# Side-chain edits in a minibinder against the penicillinase repressor

A tryptophan, the only one in the target sequence, marks the binding site on the penicillinase repressor of Bacillota. It belongs to a largely helical surface that mixes aromatic rings and leucines with glutamates. Every structure and every effect on binding described here comes from computation, and none is measured.

Target sequence: MSLIKFTNRELKVMYILWESDRALTASEIFEFIGDNKFSIFSIQNALQSLLSKNAVAVASYTKVFKTTARKYKPAISSNDYAFMQFSQYYSPKESKSDIPNLVSTLIKSEGENIDKETLDELEKLIEIKKAQYKQAQEKNVRRPIDDNNLEHSDHNNH

Starting minibinder, of 64 residues: MSNFSRREVREFRRRIRRRRREDRRRGRRIIAQARKDGFSANQAVALVALVFPQLPVEPLLAEL

In silico complex, binder last:
């Protein structure tokens, strides 16, 4: 998934849509934002830009006075956006050891407030991953090609 | 026009403010611990953005 960039105005629109349990019109988004810095026209422009980025979608239409208005919903989740943000600030590294450090920091930040249920869930995830790793290693050992035997390509060169 | 009363709009805004206040406090704890553990300011803020997807992180970065 490509990184999607939002302006401040676009991001405020997304926060409203992610908070809402239902699709909203541009007028409703404008009301929920409540910031005098933005006009209804600027919100409509932001929605058009977000449509072109595939970040929002038209979920339905509703009658407003004598006209029809679009109701918008998010097309990407707040979790998808969070991952995009994280990837932007936290570049890939040569080492794979960063995950334990991140998890350690998060656990420490909760102090004594972290409960046993959360710890039990983390333990389950680790056990599942260890089992998957063991299974993958068993398949690799059974293969006729092995790094210890100086694997030759199973593909003739082109 | 809007299908929401003034009361409903006020309650919606209040809900966002309350959640952001709580998440900002927790985010500051995460930042403090991450900096203690050797992460940069940008890395610490990135971690908060991951944990709290709906929290604007720019004010937190400005405090650093």
């Amino acid at each position: 998934m490509s990184l999607i960039k939002f302006t401040n105005r676009e991001l405020k629109v997304m926060y409203i849509l992610w908070e809402s349990d239902r699709a909203l019109t541009a007028s409703e988004i404008f009301e929920f934002i409540g910031d005098n810095k933005f006009s209804i026209f600027s919100i409509q422009n932001a929605l058009q830009s977000l449509l072109s980025k595939n970040a929002v979608a038209v979920a339905s239409y509703t009658k407003v006075f004598k006209t029809t208005a679009r109701k918008y919903k998010p097309a990407i989740s707040s979790n998808d956006y969070a991952f995009m943000q994280f990837s932007q600030y936290y570049s890939p590294k040569e080492s794979k050891s960063d995950i334990p450090n991140l998890v350690s920091t998060l656990i420490k930040s909760e102090g004594e407030n972290i409960d046993k249920e959360t710890l039990d869930e983390l333990e389950k995830l680790i056990e599942i991953k260890k089992a998957q790793y063991k299974q993958a290693q068993e398949k690799n050992v059974r293969r006729p090609i092995d790094d210890n035997n100086l694997e030759h390509s199973d593909h003739n060169n082109h | 026009m809007s299908n929401f009363s003034r009361r409903e709009v006020r309650e919606f805004r209040r809900r966002i403010r309350r959640r952001r206040r709580e998440d900002r406090r927790r985010g500051r704890r995460i930042i403090a611990q991450a900096r203690k553990d050797g992460f940069s300011a940008n890395q610490a803020v990135a971690l908060v953005a991951l944990v709290f997807p709906q929290l604007p992180v720019e004010p937190l970065l400005a405090e650093l």

Each design is made from, and compared with, the best sequence so far, called the parent sequence. All edits are in the binder.

## Design 1: F4Y and F12D

In the binder's opening loop, F4 rests against target R22, L24, E28 and F32, while F12 in helix 1 meets target I16, E19, S20 and F32. The paired change is predicted to reduce affinity. Y4 keeps its neighbours and hydrogen-bonds to target R22, but D12 retains only target F32. A carboxylate near target E19 may be unwelcome, although neither edit is isolated.

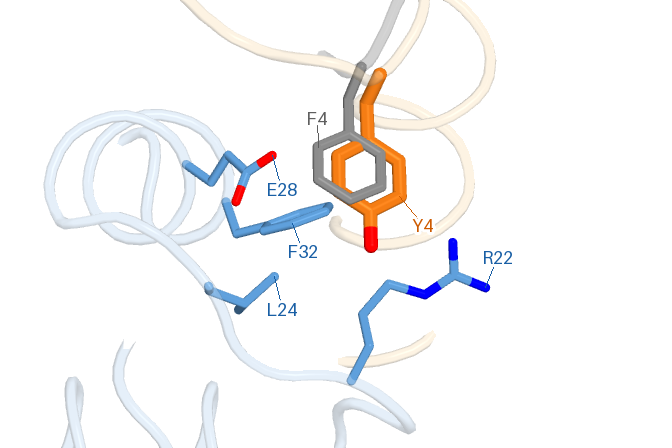
F4Y among target R22, L24, E28 and F32, with the old side chain gray, the new one orange and target residues blue. These views use one predicted model apiece and draw its polar contacts as dashes; the discussion ignores those that don't recur across predictions.

## Design 2: F4I and A46T

The F4 ring is replaced again, together with A46 in helix 2, which touches target F86 and Y89. With both edits in place, the modelled binder plausibly binds about as well, and the parent sequence stays. I4 reaches only target E28 and F32, while T46 adds target Q85, so small losses and gains may cancel.

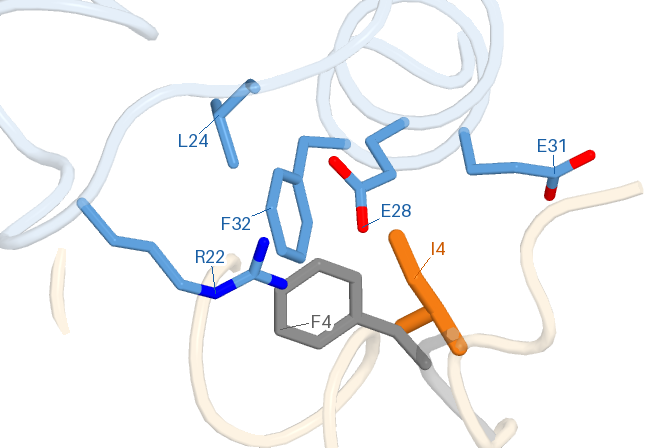
F4I beside target R22, L24, E28, E31 and F32.

## Design 3: F12S and R13E

F12 spans target I16, E19, S20 and F32, and its neighbour R13 hydrogen-bonds to the backbone of target E31. The predicted effect on binding is unfavorable. S12 touches only target F32, E13 lies against target G34 without the hydrogen bond, and binder R15 loses its salt bridge to target E19. Reversing a charge beside this acidic surface probably contributes.

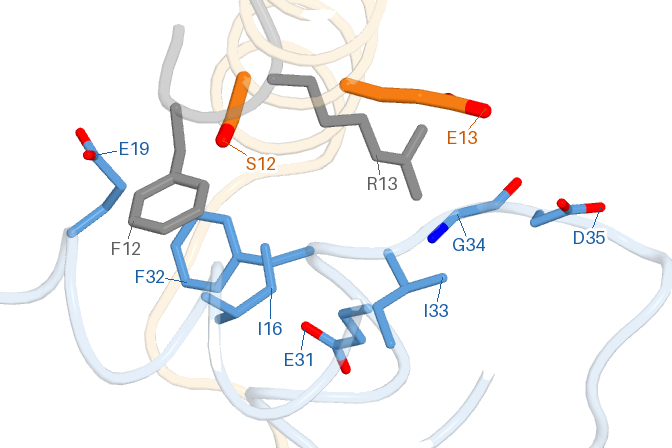
F12S and R13E with target I16, E19, E31, F32 and G34.

## Design 4: Q54W and V57L

Q54, in the loop after helix 2, contacts target W18, and V57 in helix 3 grazes target Q85. Against the parent sequence, binding is predicted to be better, and both edits are carried forward. W54 settles against target Y15 and S78, and binder I16 also gains target Y15. Since L57 remains peripheral, the broad indole meeting a tyrosine is the likelier cause, though it is not tested alone.

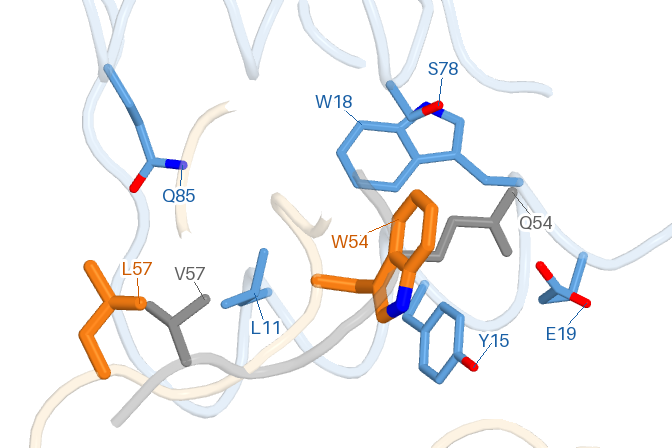
Q54W and V57L with target Y15, W18, S78 and Q85.

## Design 5: R26I and F39L

R26 in helix 1 forms a salt bridge with target E110, and loop residue F39 nestles among target Y90, N101 and L102. This is an affinity-reducing change in the prediction. I26 has no steady partner, and L39 trades the ring's contacts for target T105. Either the missing charge pair or the smaller hydrophobic surface could be responsible.

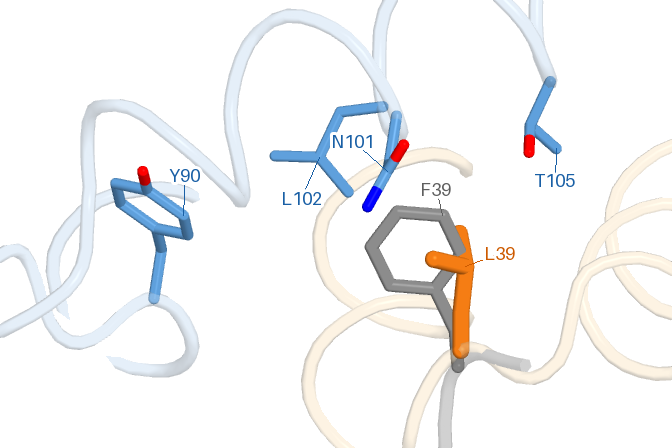
F39L near target Y90, N101, L102 and T105.

## Design 6: R15P and D37S

Within helix 1, R15 pairs with target E19, while D37 hydrogen-bonds to target T105 and pairs with target K108. With these edits, the binder is expected to bind far worse. Its placement is too uncertain for new contacts to be read. Both charges are removed, and proline, lacking a backbone amide hydrogen, may also disrupt the helix.

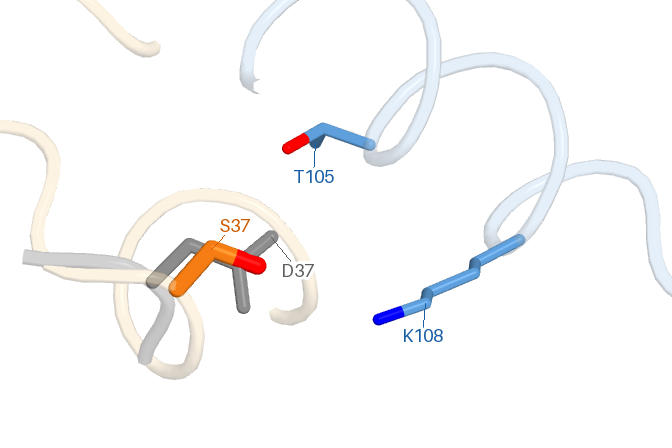
D37S with target T105 and K108.

## Design 7: V9I and W54D

V9 in helix 1 touches target E31 and F32, and W54 covers target Y15 and S78. The computed verdict on binding is strongly unfavorable. I9 keeps the same partners, whereas D54 hydrogen-bonds to target S78 and leaves target Y15. A polar bond seems a poor substitute for aromatic packing here.

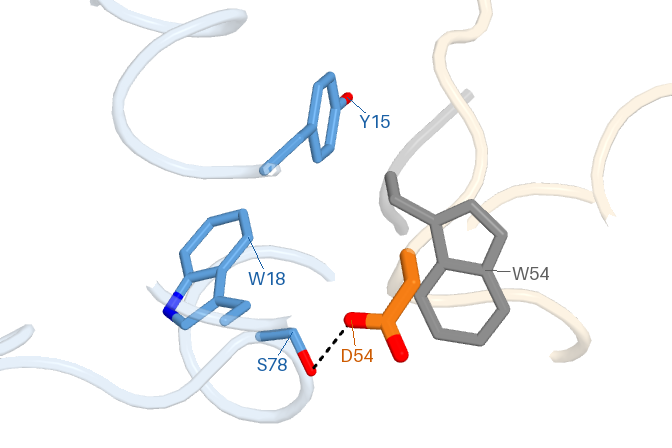
W54D near target Y15, W18 and S78, with the old binder laid onto the new pose.

## Design 8: Q33A and F39Y

Q33 in helix 1 lies along target T105, K108 and S109, and F39 meets target Y90, N101 and L102. Predicted binding is much worse than for the parent sequence. A33 retains only target S109, and Y39 only target L102. Alanine probably lacks the reach, and the added hydroxyl may fit poorly where the plain ring sat.

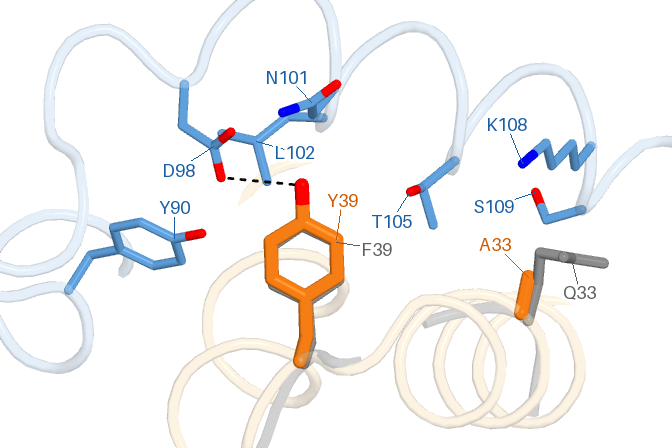
F39Y and Q33A with target Y90, N101, L102, T105, K108 and S109.

## Design 9: R13N and A46M

R13 bonds to the backbone of target E31, and A46 sits against target F86 and Y90. Together the edits sharply reduce modelled affinity. N13 merely brushes target F32, M46 contacts target Y89 instead, and binder Q43 loses target Y90. Asparagine may be too short for the bond, and methionine too long for the space among the rings.

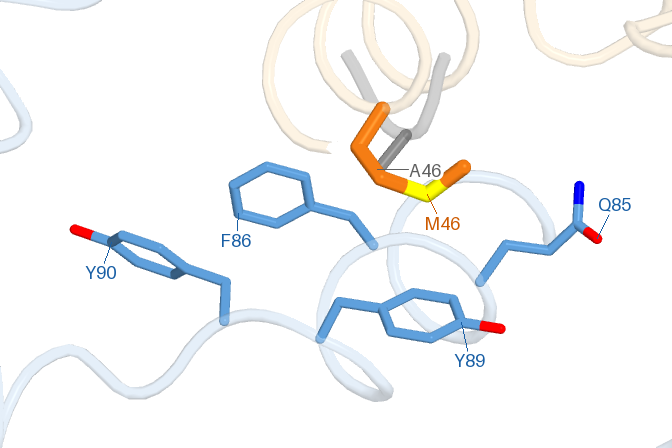
A46M among target Q85, F86, Y89 and Y90.

## Design 10: Q43E and W54N

Q43 in helix 2 leans on target Y90, and W54 on target Y15 and S78. So edited, the binder plausibly binds worse, according to the prediction. E43 makes only glancing contacts, and N54 hydrogen-bonds to target S78 without covering target Y15. The resemblance to D54 suggests that losing the ring matters even when no charge replaces it.

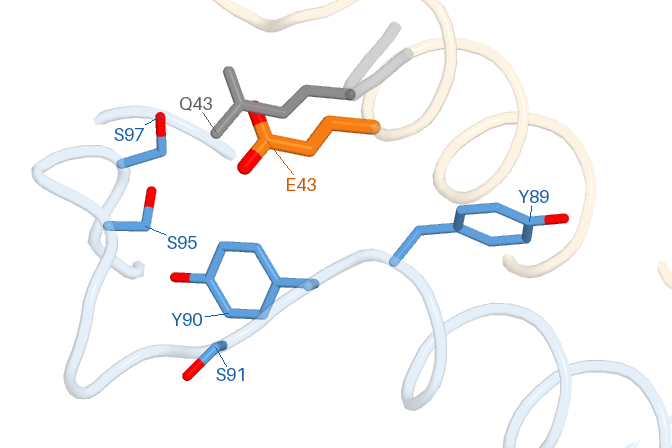
Q43E near target Y89, Y90, S95 and S97.

## Design 11: A34E and F39I

A34 in helix 1 scarcely reaches target T105, while F39 engages target Y90, N101 and L102. The predicted effect on binding is highly unfavorable. E34 stays marginal, and I39 only skims target N101. A branched aliphatic side chain apparently cannot stand in for the ring, although the new charge may also cost something.

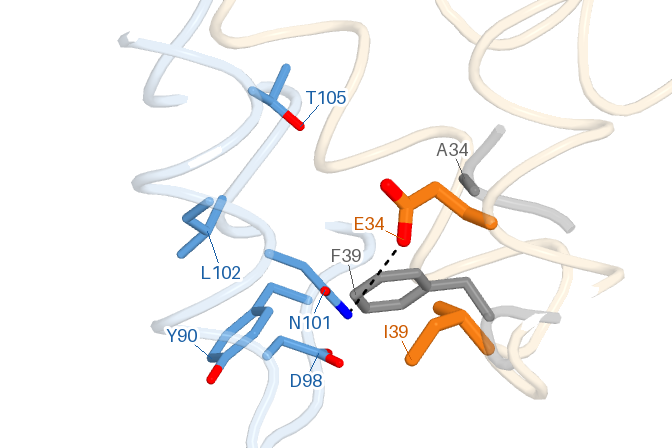
F39I and A34E with target Y90, N101, L102 and T105.

## Design 12: N3R and Q33E

Loop residue N3 makes a backbone hydrogen bond to target E28, and Q33 contacts target T105, K108 and S109. Compared with the parent sequence, computed binding is far worse. R3 loses the bond and brings positive charge close to target K71, while E33 loses target T105. Repulsion and reduced packing may both contribute.

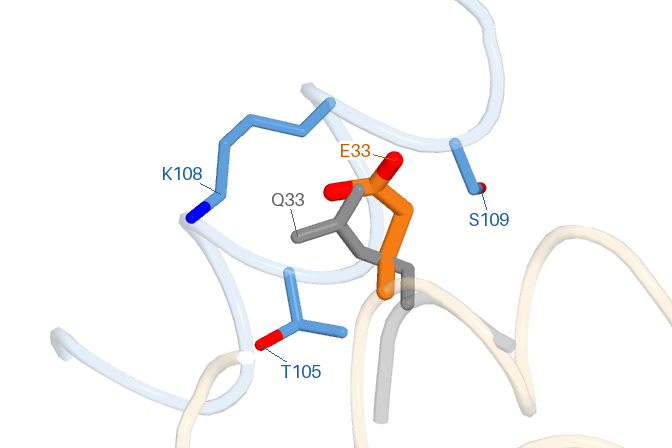
Q33E beside target T105, K108 and S109.

## Design 13: W54D and L57S

W54 rests on target Y15 and S78, and L57 lightly touches target Q85. The change is predicted to lower affinity greatly. D54 does contact target Y15 this time, while S57 has no lasting contact. Simply reaching the tyrosine seems insufficient, perhaps because aspartate buries so little nonpolar surface.

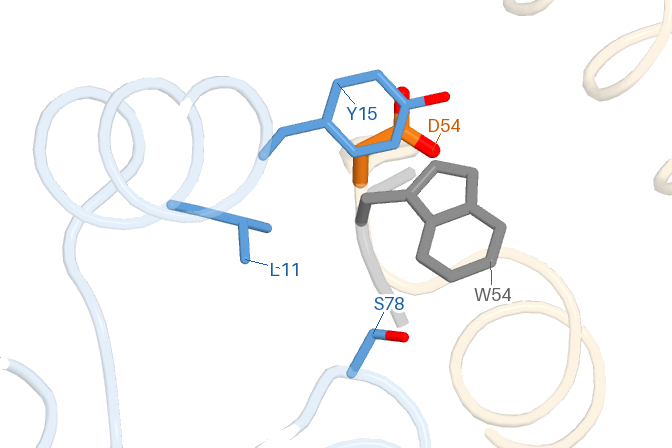
W54D with target L11, Y15 and S78.

## Design 14: S2K and P53M

S2 hydrogen-bonds to target E31, and P53, in the loop after helix 2, fits against target S78, Y81 and A82. With both replaced, the binder is expected to bind much worse. K2 only grazes target S27, binder M1 and N3 lose contacts, and M53 gives up target Y81. The opening loop may be displaced, and removing proline may loosen the loop that presents W54.

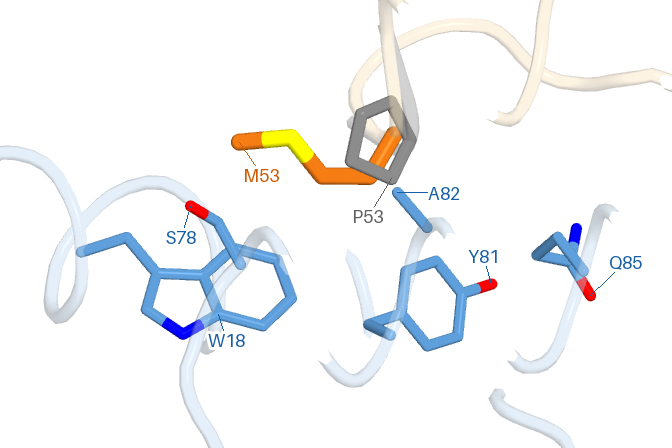
P53M near target S78, Y81 and A82.

## Design 15: S2F and F12A

S2 bonds to target E31, and F12 touches target I16, E19 and F32. The predicted effect on binding is neutral, and the parent sequence is kept. A12 retains only target F32, but F2 lies against target E28 and E31, and binder R13 gains a salt bridge to target E31. Either these gains compensate, or the ring at position 12 matters less than its contacts suggest.

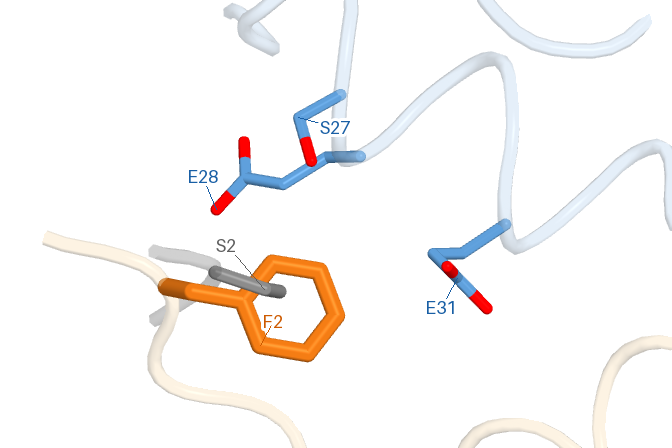
S2F beside target S27, E28 and E31.

## Design 16: M1N and F4V

The terminal M1 touches target V64 and F65, and F4 meets target R22, L24, E28 and F32. Modelled binding is judged worse than that of the parent sequence. N1 makes only faint contacts, V4 keeps target E28 and F32, and binder S2 and N3 lose their hydrogen bonds. Because I4 keeps the same partners in design 2 without a net penalty, the wider loosening of the terminus may explain the difference.

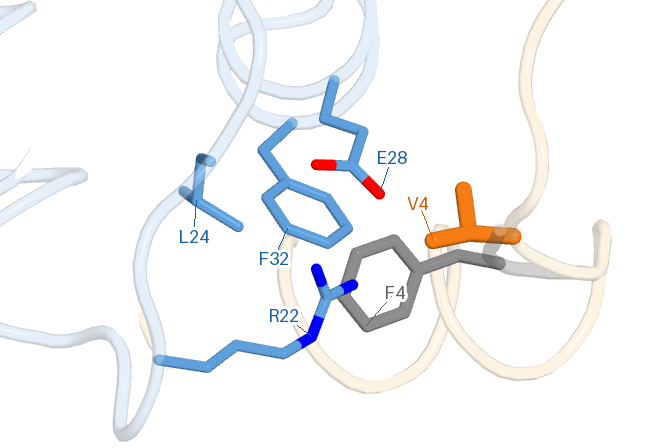
F4V among target R22, L24, E28 and F32.

## Design 17: N3D and G27A

N3 has its backbone hydrogen bond to target E28, while G27 in helix 1 has no steady target partner. The change is predicted to enhance affinity, and this design becomes the parent sequence. D3 keeps the bond and forms a salt bridge with target K71, despite the nearby negative charge of target E28. Charge complementarity would also fit the result with R3, but alanine may help independently by stabilizing the helix.

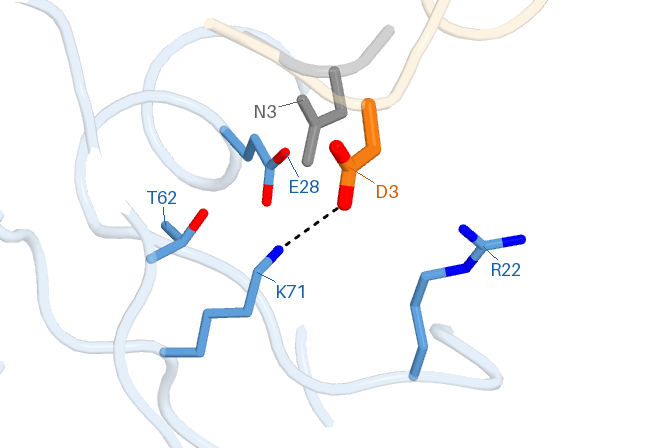
N3D with target R22, E28, T62 and K71.

## Design 18: R20V and A46V

R20 in helix 1 lies against target Y15, and A46 sits among target F86, Y89 and Y90. The computed verdict on binding is strongly unfavorable. V20 makes no steady contact, and V46 loses target Y90. Since the similarly sized T46 is tolerated in design 2, bulk alone is a weak explanation, and the lost arginine may matter.

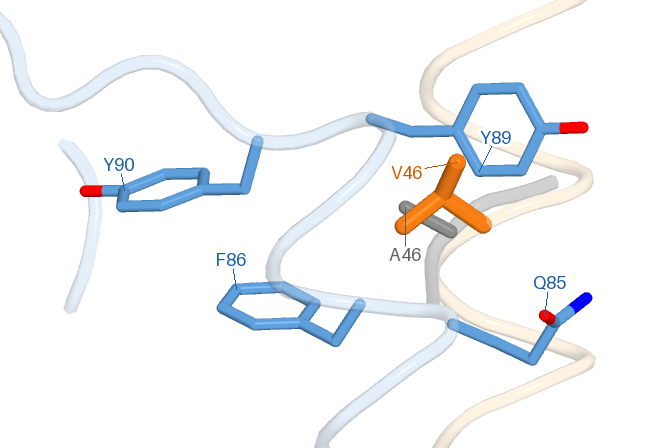
A46V among target Q85, F86, Y89 and Y90.

## The final sequence and what the target favors

Design 17 is the best overall, carrying N3D, G27A, Q54W and V57L. It is predicted to bind better than the start, and its interface is modelled with confidence.

Final sequence: MSDFSRREVREFRRRIRRRRREDRRRARRIIAQARKDGFSANQAVALVALVFPWLPLEPLLAEL

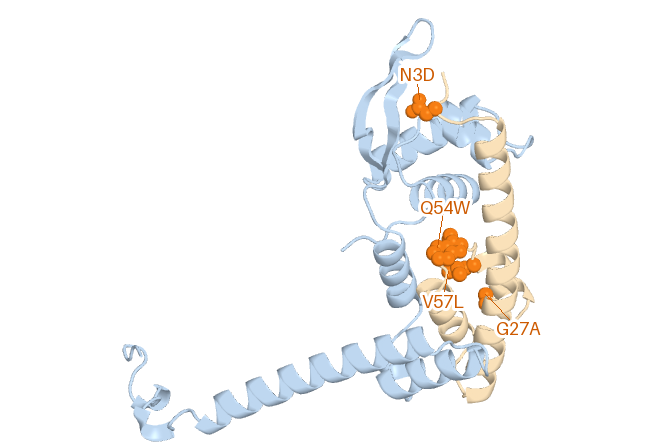
The whole final complex, with the target pale blue, the binder pale orange and side chains that differ from the start as orange spheres.

Because the edits come in pairs, preferences at single positions remain inferences. The predictions favor tryptophan at binder position 54, against target Y15 and S78, and phenylalanine at 39, against target N101 and L102. They also favor aspartate at 3 near target K71, glutamine at 33 along target T105 to S109, and a small residue such as alanine at 46 among the target's aromatic rings. Binder A27 and L57 accompany the gains, while the rings at 4 and 12 can each be replaced in some combinations.

The favored binder keeps P53, Q43 and the charged residues of helix 1: R13, R15 and R26 facing target glutamates, R20 on target Y15, and D37 paired with target K108. The predictions argue against small polar residues at 54, leucine, isoleucine or tyrosine at 39, positive charge at 3, acidic residues at 12 or 13, and proline within helix 1.